User: The target is a cyanobacterial Nudix hydrolase domain-containing protein: MRSHKKYSYPQLSPTNIEDKDTKFPLQVALVIVYQEDNFLLQLRDNRSTIAYPDHWGLFGGHIESGETPEQALKRELVEEINYKVPNPMKFRVYNEPNITRYLYSSPLTVAIEQLVLQEGVDFGLVPVNMIKQGRCYSPKTDQVHPIGKVHRAILLDFFEYNLKQKENIMITSTHA
The starting nanobody is: EVQLVESGGGLVQAGGSLRLSCVASGITSLSSSMAWYRQPPGNERDWVATIMGGLELYADSVKGRFTVSRDNAKNTLYLQMNSLEPEDTATYYCWDSQRRIWGQGTLVTVSS

In silico complex, binder last:
């Protein structure tokens, strides 16, 4: 029993953790919307309470009470860019010390001109070469902004996954 | 059954280096997202580094001193630790984020 010092403030660190995952005080759902080797990203404003203000990142947000991750990402895309993403596919769950990220993917099913940015500073289809470089120009700010490091890692993980799927299809199709 | 086994820990003087290994068995490949955590004596488990899609992420306390890497042919995750400080003393754990499994840990003691 810890008896000498009692924190007035809660600890965020997981404890072994009731046979559960490491504690994740924040749960988010994110979606990789893609068109060929280009990825739909949002430039976050500088008032964000989430890490990486003024960085490019994935669309999505906090999972609210009673929502599944899929319900959360669909709600967020309507709120953020007025996009009803159809039938998103689960990709992966990324467990980090203070956040769990549920990742989905979907091809972009509408013309980009039909999207309306309703939150954030800018958005666009970001080519994989810019994601590899870790930064992308924003026409609305007339500046180059970094891509959030974690979201960049997730995007590159997805790109490599898709390359492997394309290679498997090619091998089968060529009757090698 | 998938198992993660860490090795390479030991006693080292401040300023020294160690290389930790985490070998995965029971699988054909490591998950795309692998991490190192550490638990200092009497404290909770802290994140150290993650390797994901070939990209490396580090806690601020270890940036520039530690390097995470992987060898997929050997199903092995590495942590190169340079410029070790007494505050780096901990049991180091390998974590597979996709499979949600921990290794058994390897103790690193950094003496002044």
């Amino acid at each position: 029993m810890r008896s000498h010092k009692k924190y007035s403030y809660p600890q965020l660190s997981p404890t072994n953790i009731e046979d559960k995952d490491t504690k994740f005080p924040l749960q988010v759902a994110l979606v990789i919307v893609y068109q060929e080797d280009n990825f739909l990203l949002q430039l976050r404003d500088n008032r964000s309470t989430i890490a990486y203000p003024d960085h490019w990142g994935l669309f999505g947000g906090h999972i609210e009470s009673g929502e599944t991750p899929e319900q959360a990402l669909k709600r967020e895309l309507v709120e953020e860019i007025n996009y009803k993403v159809p039938n998103p596919m689960k990709f992966r769950v990324y467990n980090e010390p203070n956040i769990t990220r549920y990742l989905y993917s979907s091809p972009l099913t509408v013309a980009i001109e039909q999207l309306v940015l309703q939150e954030g500073v800018d958005f666009g289809l970001v080519p994989v070469n810019m994601i590899k470089q870790g930064r992308c120009y924003s026409p609305k700010t007339d500046q180059v902004h970094p891509i959030g490091k974690v979201h960049r890692a997730i995007l590159l993980d997805f790109f490599e996954y898709n390359l492997k799927q394309k290679e498997n299809i090619m091998i089968t199709s060529t009757h090698a | 059954e998938v198992q993660l086994v860490e090795s390479g820990g030991g006693l080292v003087q401040a300023g020294g280096s160690l290389r930790l290994s985490c070998v995965a068995s029971g699988i054909t490949s490591l998950s795309s997202s692998m991490a190192w955590y550490r638990q200092p004596p009497g404290n909770e488990r802290d994140w150290v580094a993650t390797i994901m899609g070939g990209l490396e992420l580090y806690a601020d306390s270890v940036k520039g001193r530690f390097t995470v890497s992987r060898d997929n042919a050997k199903n092995t995750l590495y942590l190169q630790m340079n410029s070790l400080e007494p505050e780096d003393t901990a049991t180091y754990y390998c974590w597979d984020s996709q499979r949600r499994i921990w290794g058994q840990g390897t103790l690193v003691t950094v003496s002044s």
Which site are we looking at?

Advisor: A helical stretch of the target from K149 to E160, together with strand residues R92 to E96 and T100, and loop residues K6 and P97. Numbering is sequential along each chain, with no antibody scheme. All structures and binding effects here come from computation, not experiment.

User: The starting nanobody has no reliable pose, so its S32 in CDR1 and L55 in CDR2 have no assignable contacts. Estimate whether S32T with L55V improves, impairs, or maintains binding.

Advisor: It likely improves, by a large predicted margin. T32 packs against and hydrogen-bonds to target R92, while V55 rests on target A153 and L156. The shorter valine may fit the helix better, though this step cannot separate the substitutions. This becomes the parent, the design that further edits build on.

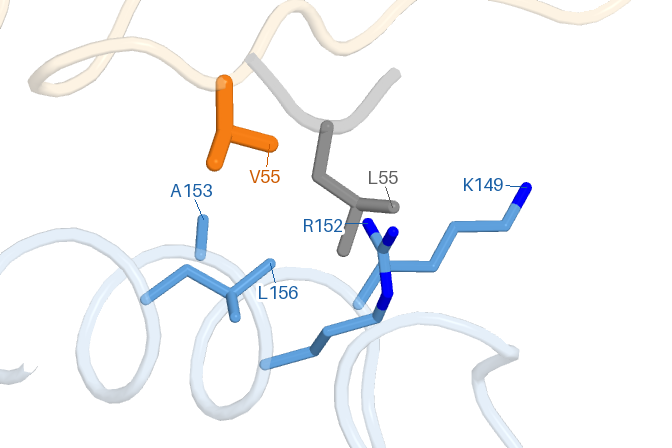
Binder L55V, old side chain gray and new orange, with target K149, R152, A153 and L156 in blue. The close-ups each come from a single predicted structure, whose polar contacts are dashed; the text counts only contacts that most of the models share.

User: Q98 in CDR3 only grazes target N95. Would a Q98F variant lose grip?

Advisor: No, its predicted grip stays about the same. F98 lies against target R92 and Y94, but the added contact brings no clear benefit, so the parent keeps Q98.

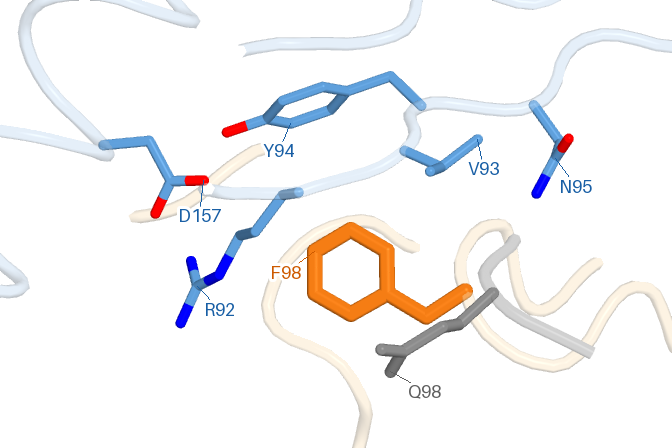
Binder Q98F with target R92, V93, Y94 and N95.

User: L57 in CDR2 touches target K149 and A153. Would you expect L57I to loosen the hold?

Advisor: No, it is predicted to tighten it. I57 also reaches target V150, and the pose shifts. Target K149 gains a hydrogen bond from the binder's Y58 backbone and a salt bridge with its D60, and is no longer near its like-charged K63. The benefit may come from this rearrangement more than from isoleucine itself. L57I carries forward.

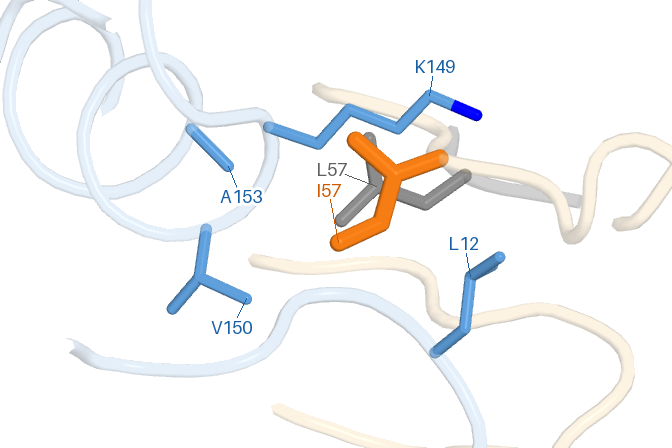
Binder L57I with target L12, K149, V150 and A153.

User: I57 meets target K149, V150 and A153, while R100 in CDR3 hydrogen-bonds to target N95 and T100. Does I57V with R100S improve, impair, or maintain binding?

Advisor: It is predicted to impair it severely. In a shifted pose, V57 touches only target K149, and S100 bonds to target N95 but not T100. Lost hydrophobic contact, the missing arginine, or both could be responsible. The parent stands.

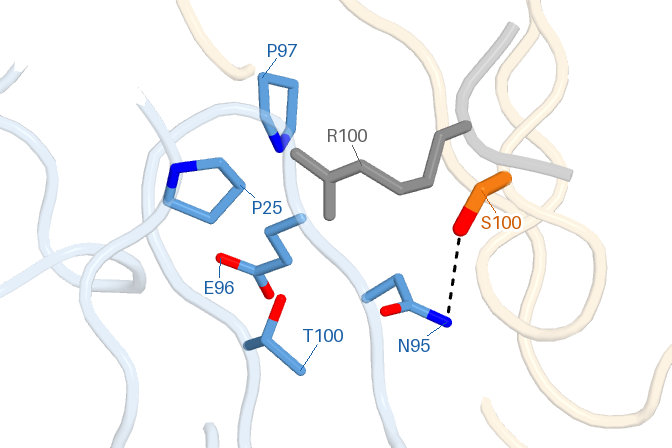
Binder R100S with target P25, N95 and T100.

User: M52 in CDR2 sits against target Y94, A153 and I154. Would M52L cost any grip?

Advisor: No, the modelled grip is much the same. The pose moves, and L52 keeps those partners while adding target D157. Either hydrophobic side chain seems able to span strand and helix. M52 stays.

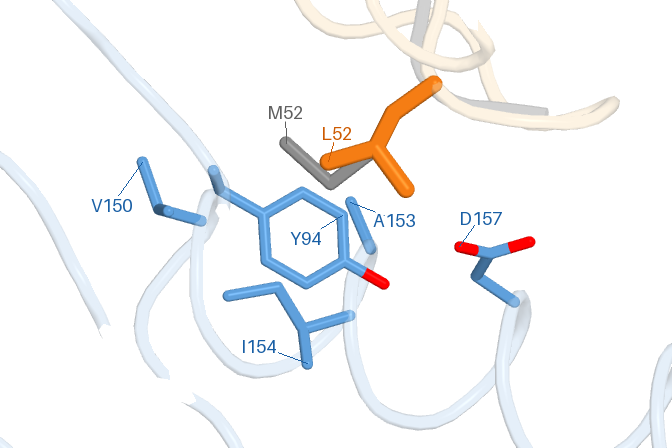
Binder M52L with target Y94, A153, I154 and D157.

User: R100 lies along target N95 and bonds to it and T100. Would R100K loosen the hold?

Advisor: No, the predicted hold is essentially unchanged. K100 still leans on target N95 but makes neither hydrogen bond, suggesting that length or positive charge matters more than those bonds. The parent retains R100.

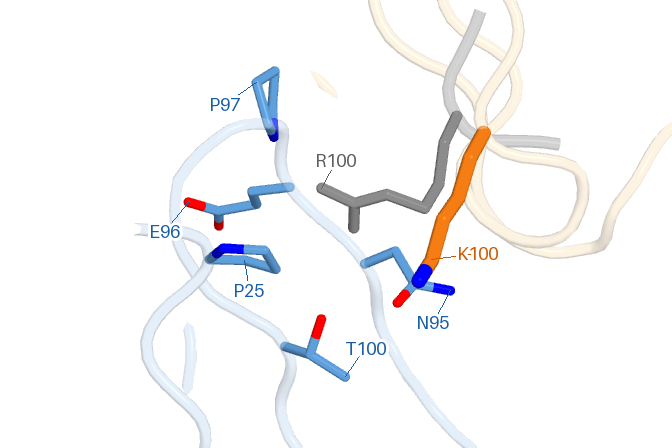
Binder R100K with target N95, E96 and T100.

User: V55 contacts target A153 and L156, and R100 engages target N95 and T100. Estimate the effect of V55Y with R100N.

Advisor: Predicted binding is greatly impaired, and no dependable pose emerges. Tyrosine may crowd the helix, and asparagine lacks arginine's reach and charge, but neither can be blamed alone. Both are dropped.

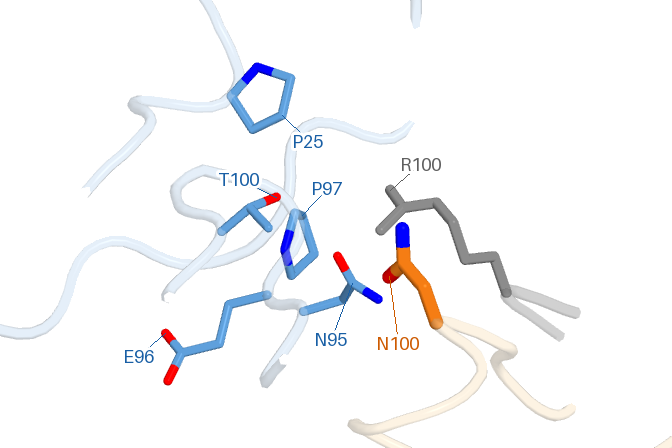
Binder R100N with target N95, E96 and T100.

User: G54 in CDR2 makes no consistent target contact. If G54S were made, would it lose grip?

Advisor: No, its computed grip tightens. The pose adjusts and S54 hydrogen-bonds to target E160, so the hydroxyl plausibly supplies an anchor that glycine cannot. G54S joins the parent.

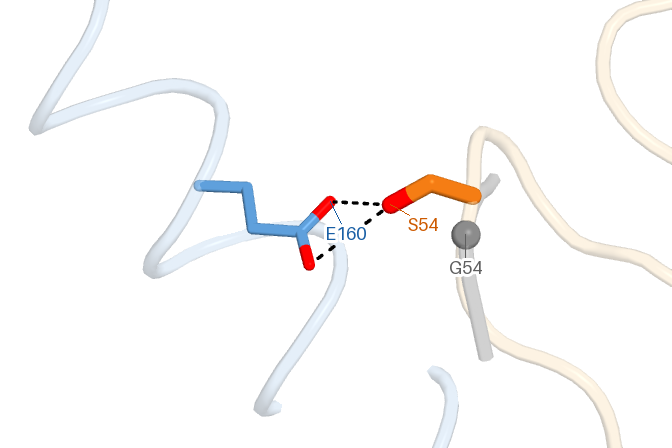
Binder G54S with target E160.

User: Given that bond from S54 to target E160, would you expect S54D to loosen the hold?

Advisor: Yes, the predicted hold loosens sharply. D54 finds no lasting partner, the pose shifts, and binder R100 loses a contact with target P25. Aspartate is probably repelled by the glutamate that serine bonds to. S54 remains.

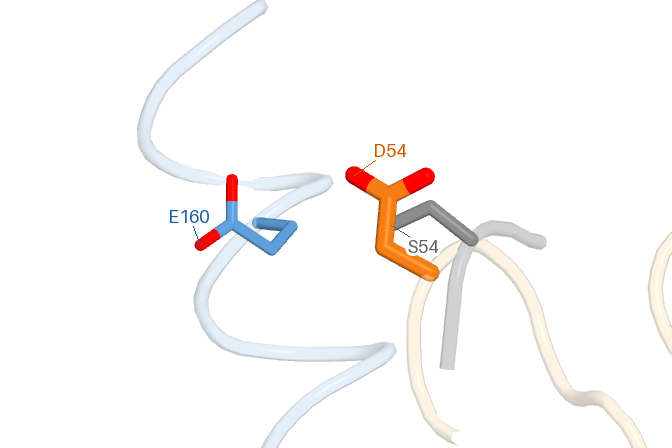
Binder S54D with target E160.

User: In this parent, I57 rests on target V150 and A153. Does I57T improve, impair, or maintain binding?

Advisor: It likely impairs it, with a large predicted loss. T57 merely brushes target K149 and A153, and in the altered pose binder R100 loses target P25 and T100. Threonine seems too small and polar for this patch, so I57 stays.

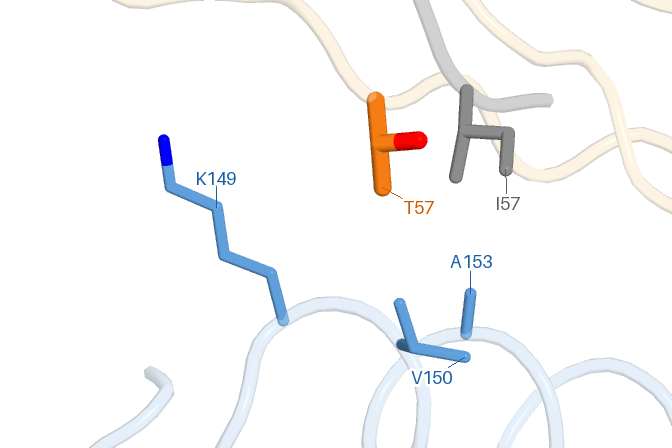
Binder I57T with target K149, V150 and A153.

User: V55 sits on target A153 and L156. Would the reversion V55L lose grip?

Advisor: Yes, its predicted grip loosens greatly, leaving no reliable pose. Since binder T32 is still present, this isolates the importance of V55, which is kept. Its compact, beta-branched shape may fit where leucine cannot.

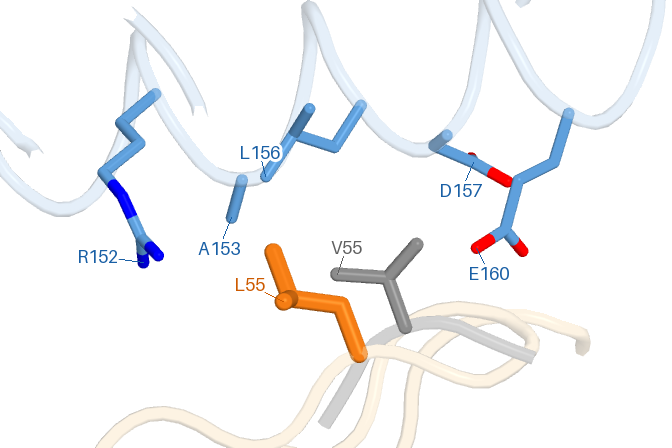
Binder V55L with target R152, A153, L156 and D157.

User: Would I57F, at the contact with target V150 and A153, loosen the hold?

Advisor: Yes, the modelled hold is far looser. F57 meets target L12, K149 and V150 in a changed pose. Binder T32 gains target D157, but binder M52, S54 and V55 lose target I154, E160 and L156, respectively. The ring appears to lever CDR2 out of place, and the parent stands.

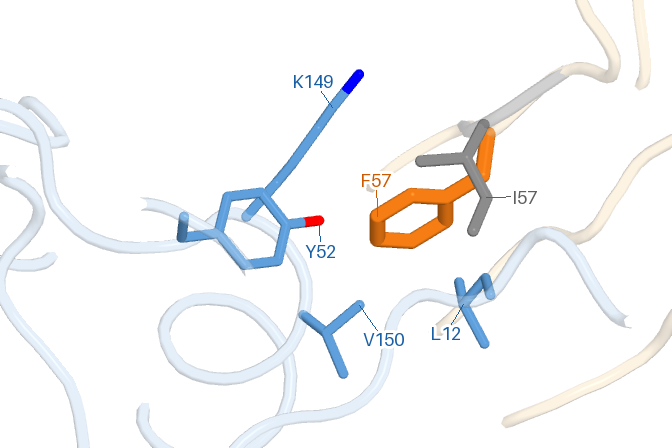
Binder I57F with target L12, Y52, K149 and V150, the parent laid onto the new pose.

User: Estimate what I57W does to binding, replacing the same contact with target V150 and A153.

Advisor: It is expected to impair it heavily. W57 retains only target A153. As the pose shifts, binder Y58 loses its backbone bond to target K149, and binder R100 leaves target P25. Tryptophan is probably too bulky and is not kept.

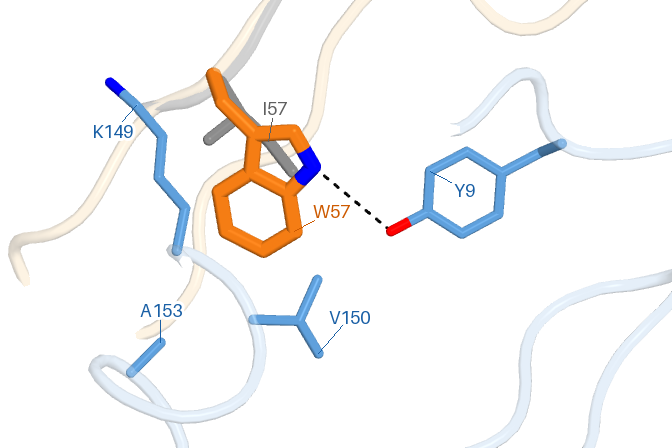
Binder I57W with target Y9, K149, V150 and A153, the parent laid onto the new pose.

User: If I57L restored the original residue against target V150 and A153, would the binder lose grip?

Advisor: No, the predicted grip stays about level. L57 touches both plus target K149. Binder Y58 loses its bond to K149, while binder T32 gains one to target D157, perhaps compensating. Isoleucine's earlier advantage thus seems to depend on context, as the parent now has S54. I57 is retained.

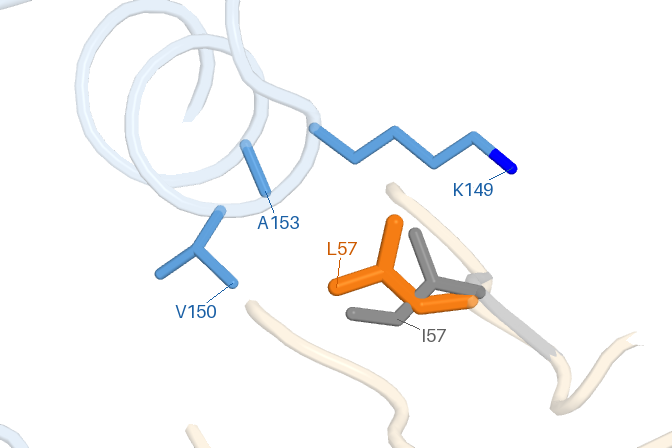
Binder I57L with target K149, V150 and A153, the parent laid onto the new pose.

User: S97 in CDR3 hydrogen-bonds with target N95, involving the backbone of each. Would you expect S97D to loosen the hold?

Advisor: No, the computed hold tightens. D97 preserves that bonding and also packs against target Y94 and N95. Its larger side chain may fill the space along the strand better. S97D enters the parent.

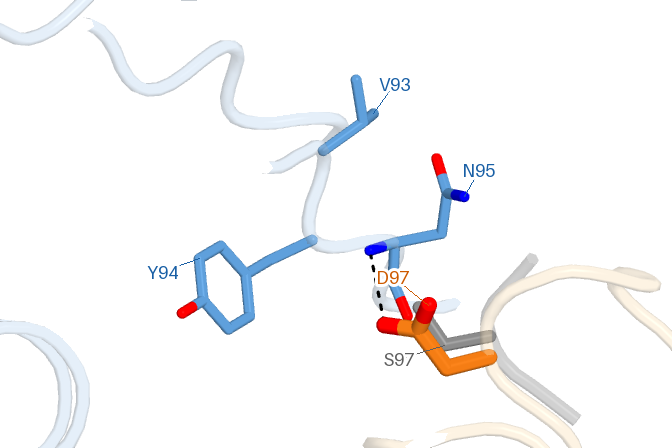
Binder S97D with target V93, Y94 and N95.

User: R100 still bonds to target N95 and T100. Does R100F improve, impair, or maintain binding?

Advisor: It is predicted to impair it drastically, with no trustworthy pose to inspect. Given that lysine is tolerated, this position probably needs a flexible, positive side chain. R100 stays.

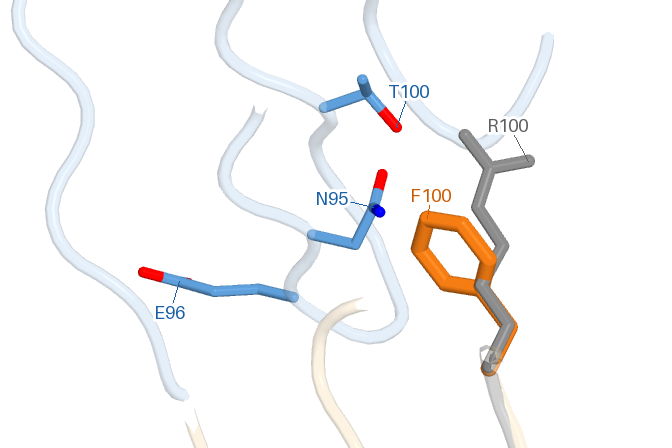
Binder R100F with target N95, E96 and T100, the variant laid onto the parent's pose.

User: Which design is best overall?

Advisor: The one carrying S32T, G54S, L55V, L57I and S97D, which has a confidently modelled interface and is predicted to bind far better than the start: EVQLVESGGGLVQAGGSLRLSCVASGITSLSTSMAWYRQPPGNERDWVATIMGSVEIYADSVKGRFTVSRDNAKNTLYLQMNSLEPEDTATYYCWDDQRRIWGQGTLVTVSS

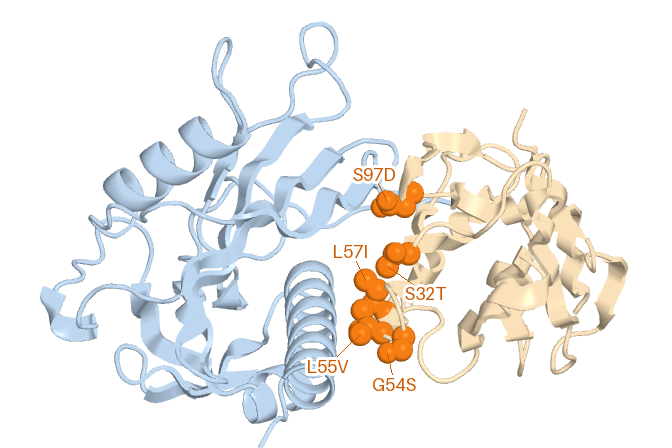
The final complex, target pale blue and binder pale orange, with side chains that differ from the start as orange spheres.

User: What does this target want from a binder?

Advisor: Along the target helix, the predictions favor closely sized aliphatic side chains in CDR2: methionine or leucine at 52, valine at 55, and isoleucine or leucine at 57. Polar contacts flank them, from binder S54 to target E160 and from binder D60 and the Y58 backbone to target K149.

Around target N95, they favor aspartate at binder position 97 and arginine or lysine at 100. Binder Y37, W95 and W102 also cover target P97, though no step tests them.

They argue against leucine at binder position 55, a negative charge at 54, threonine or large aromatic rings at 57, and phenylalanine at 100.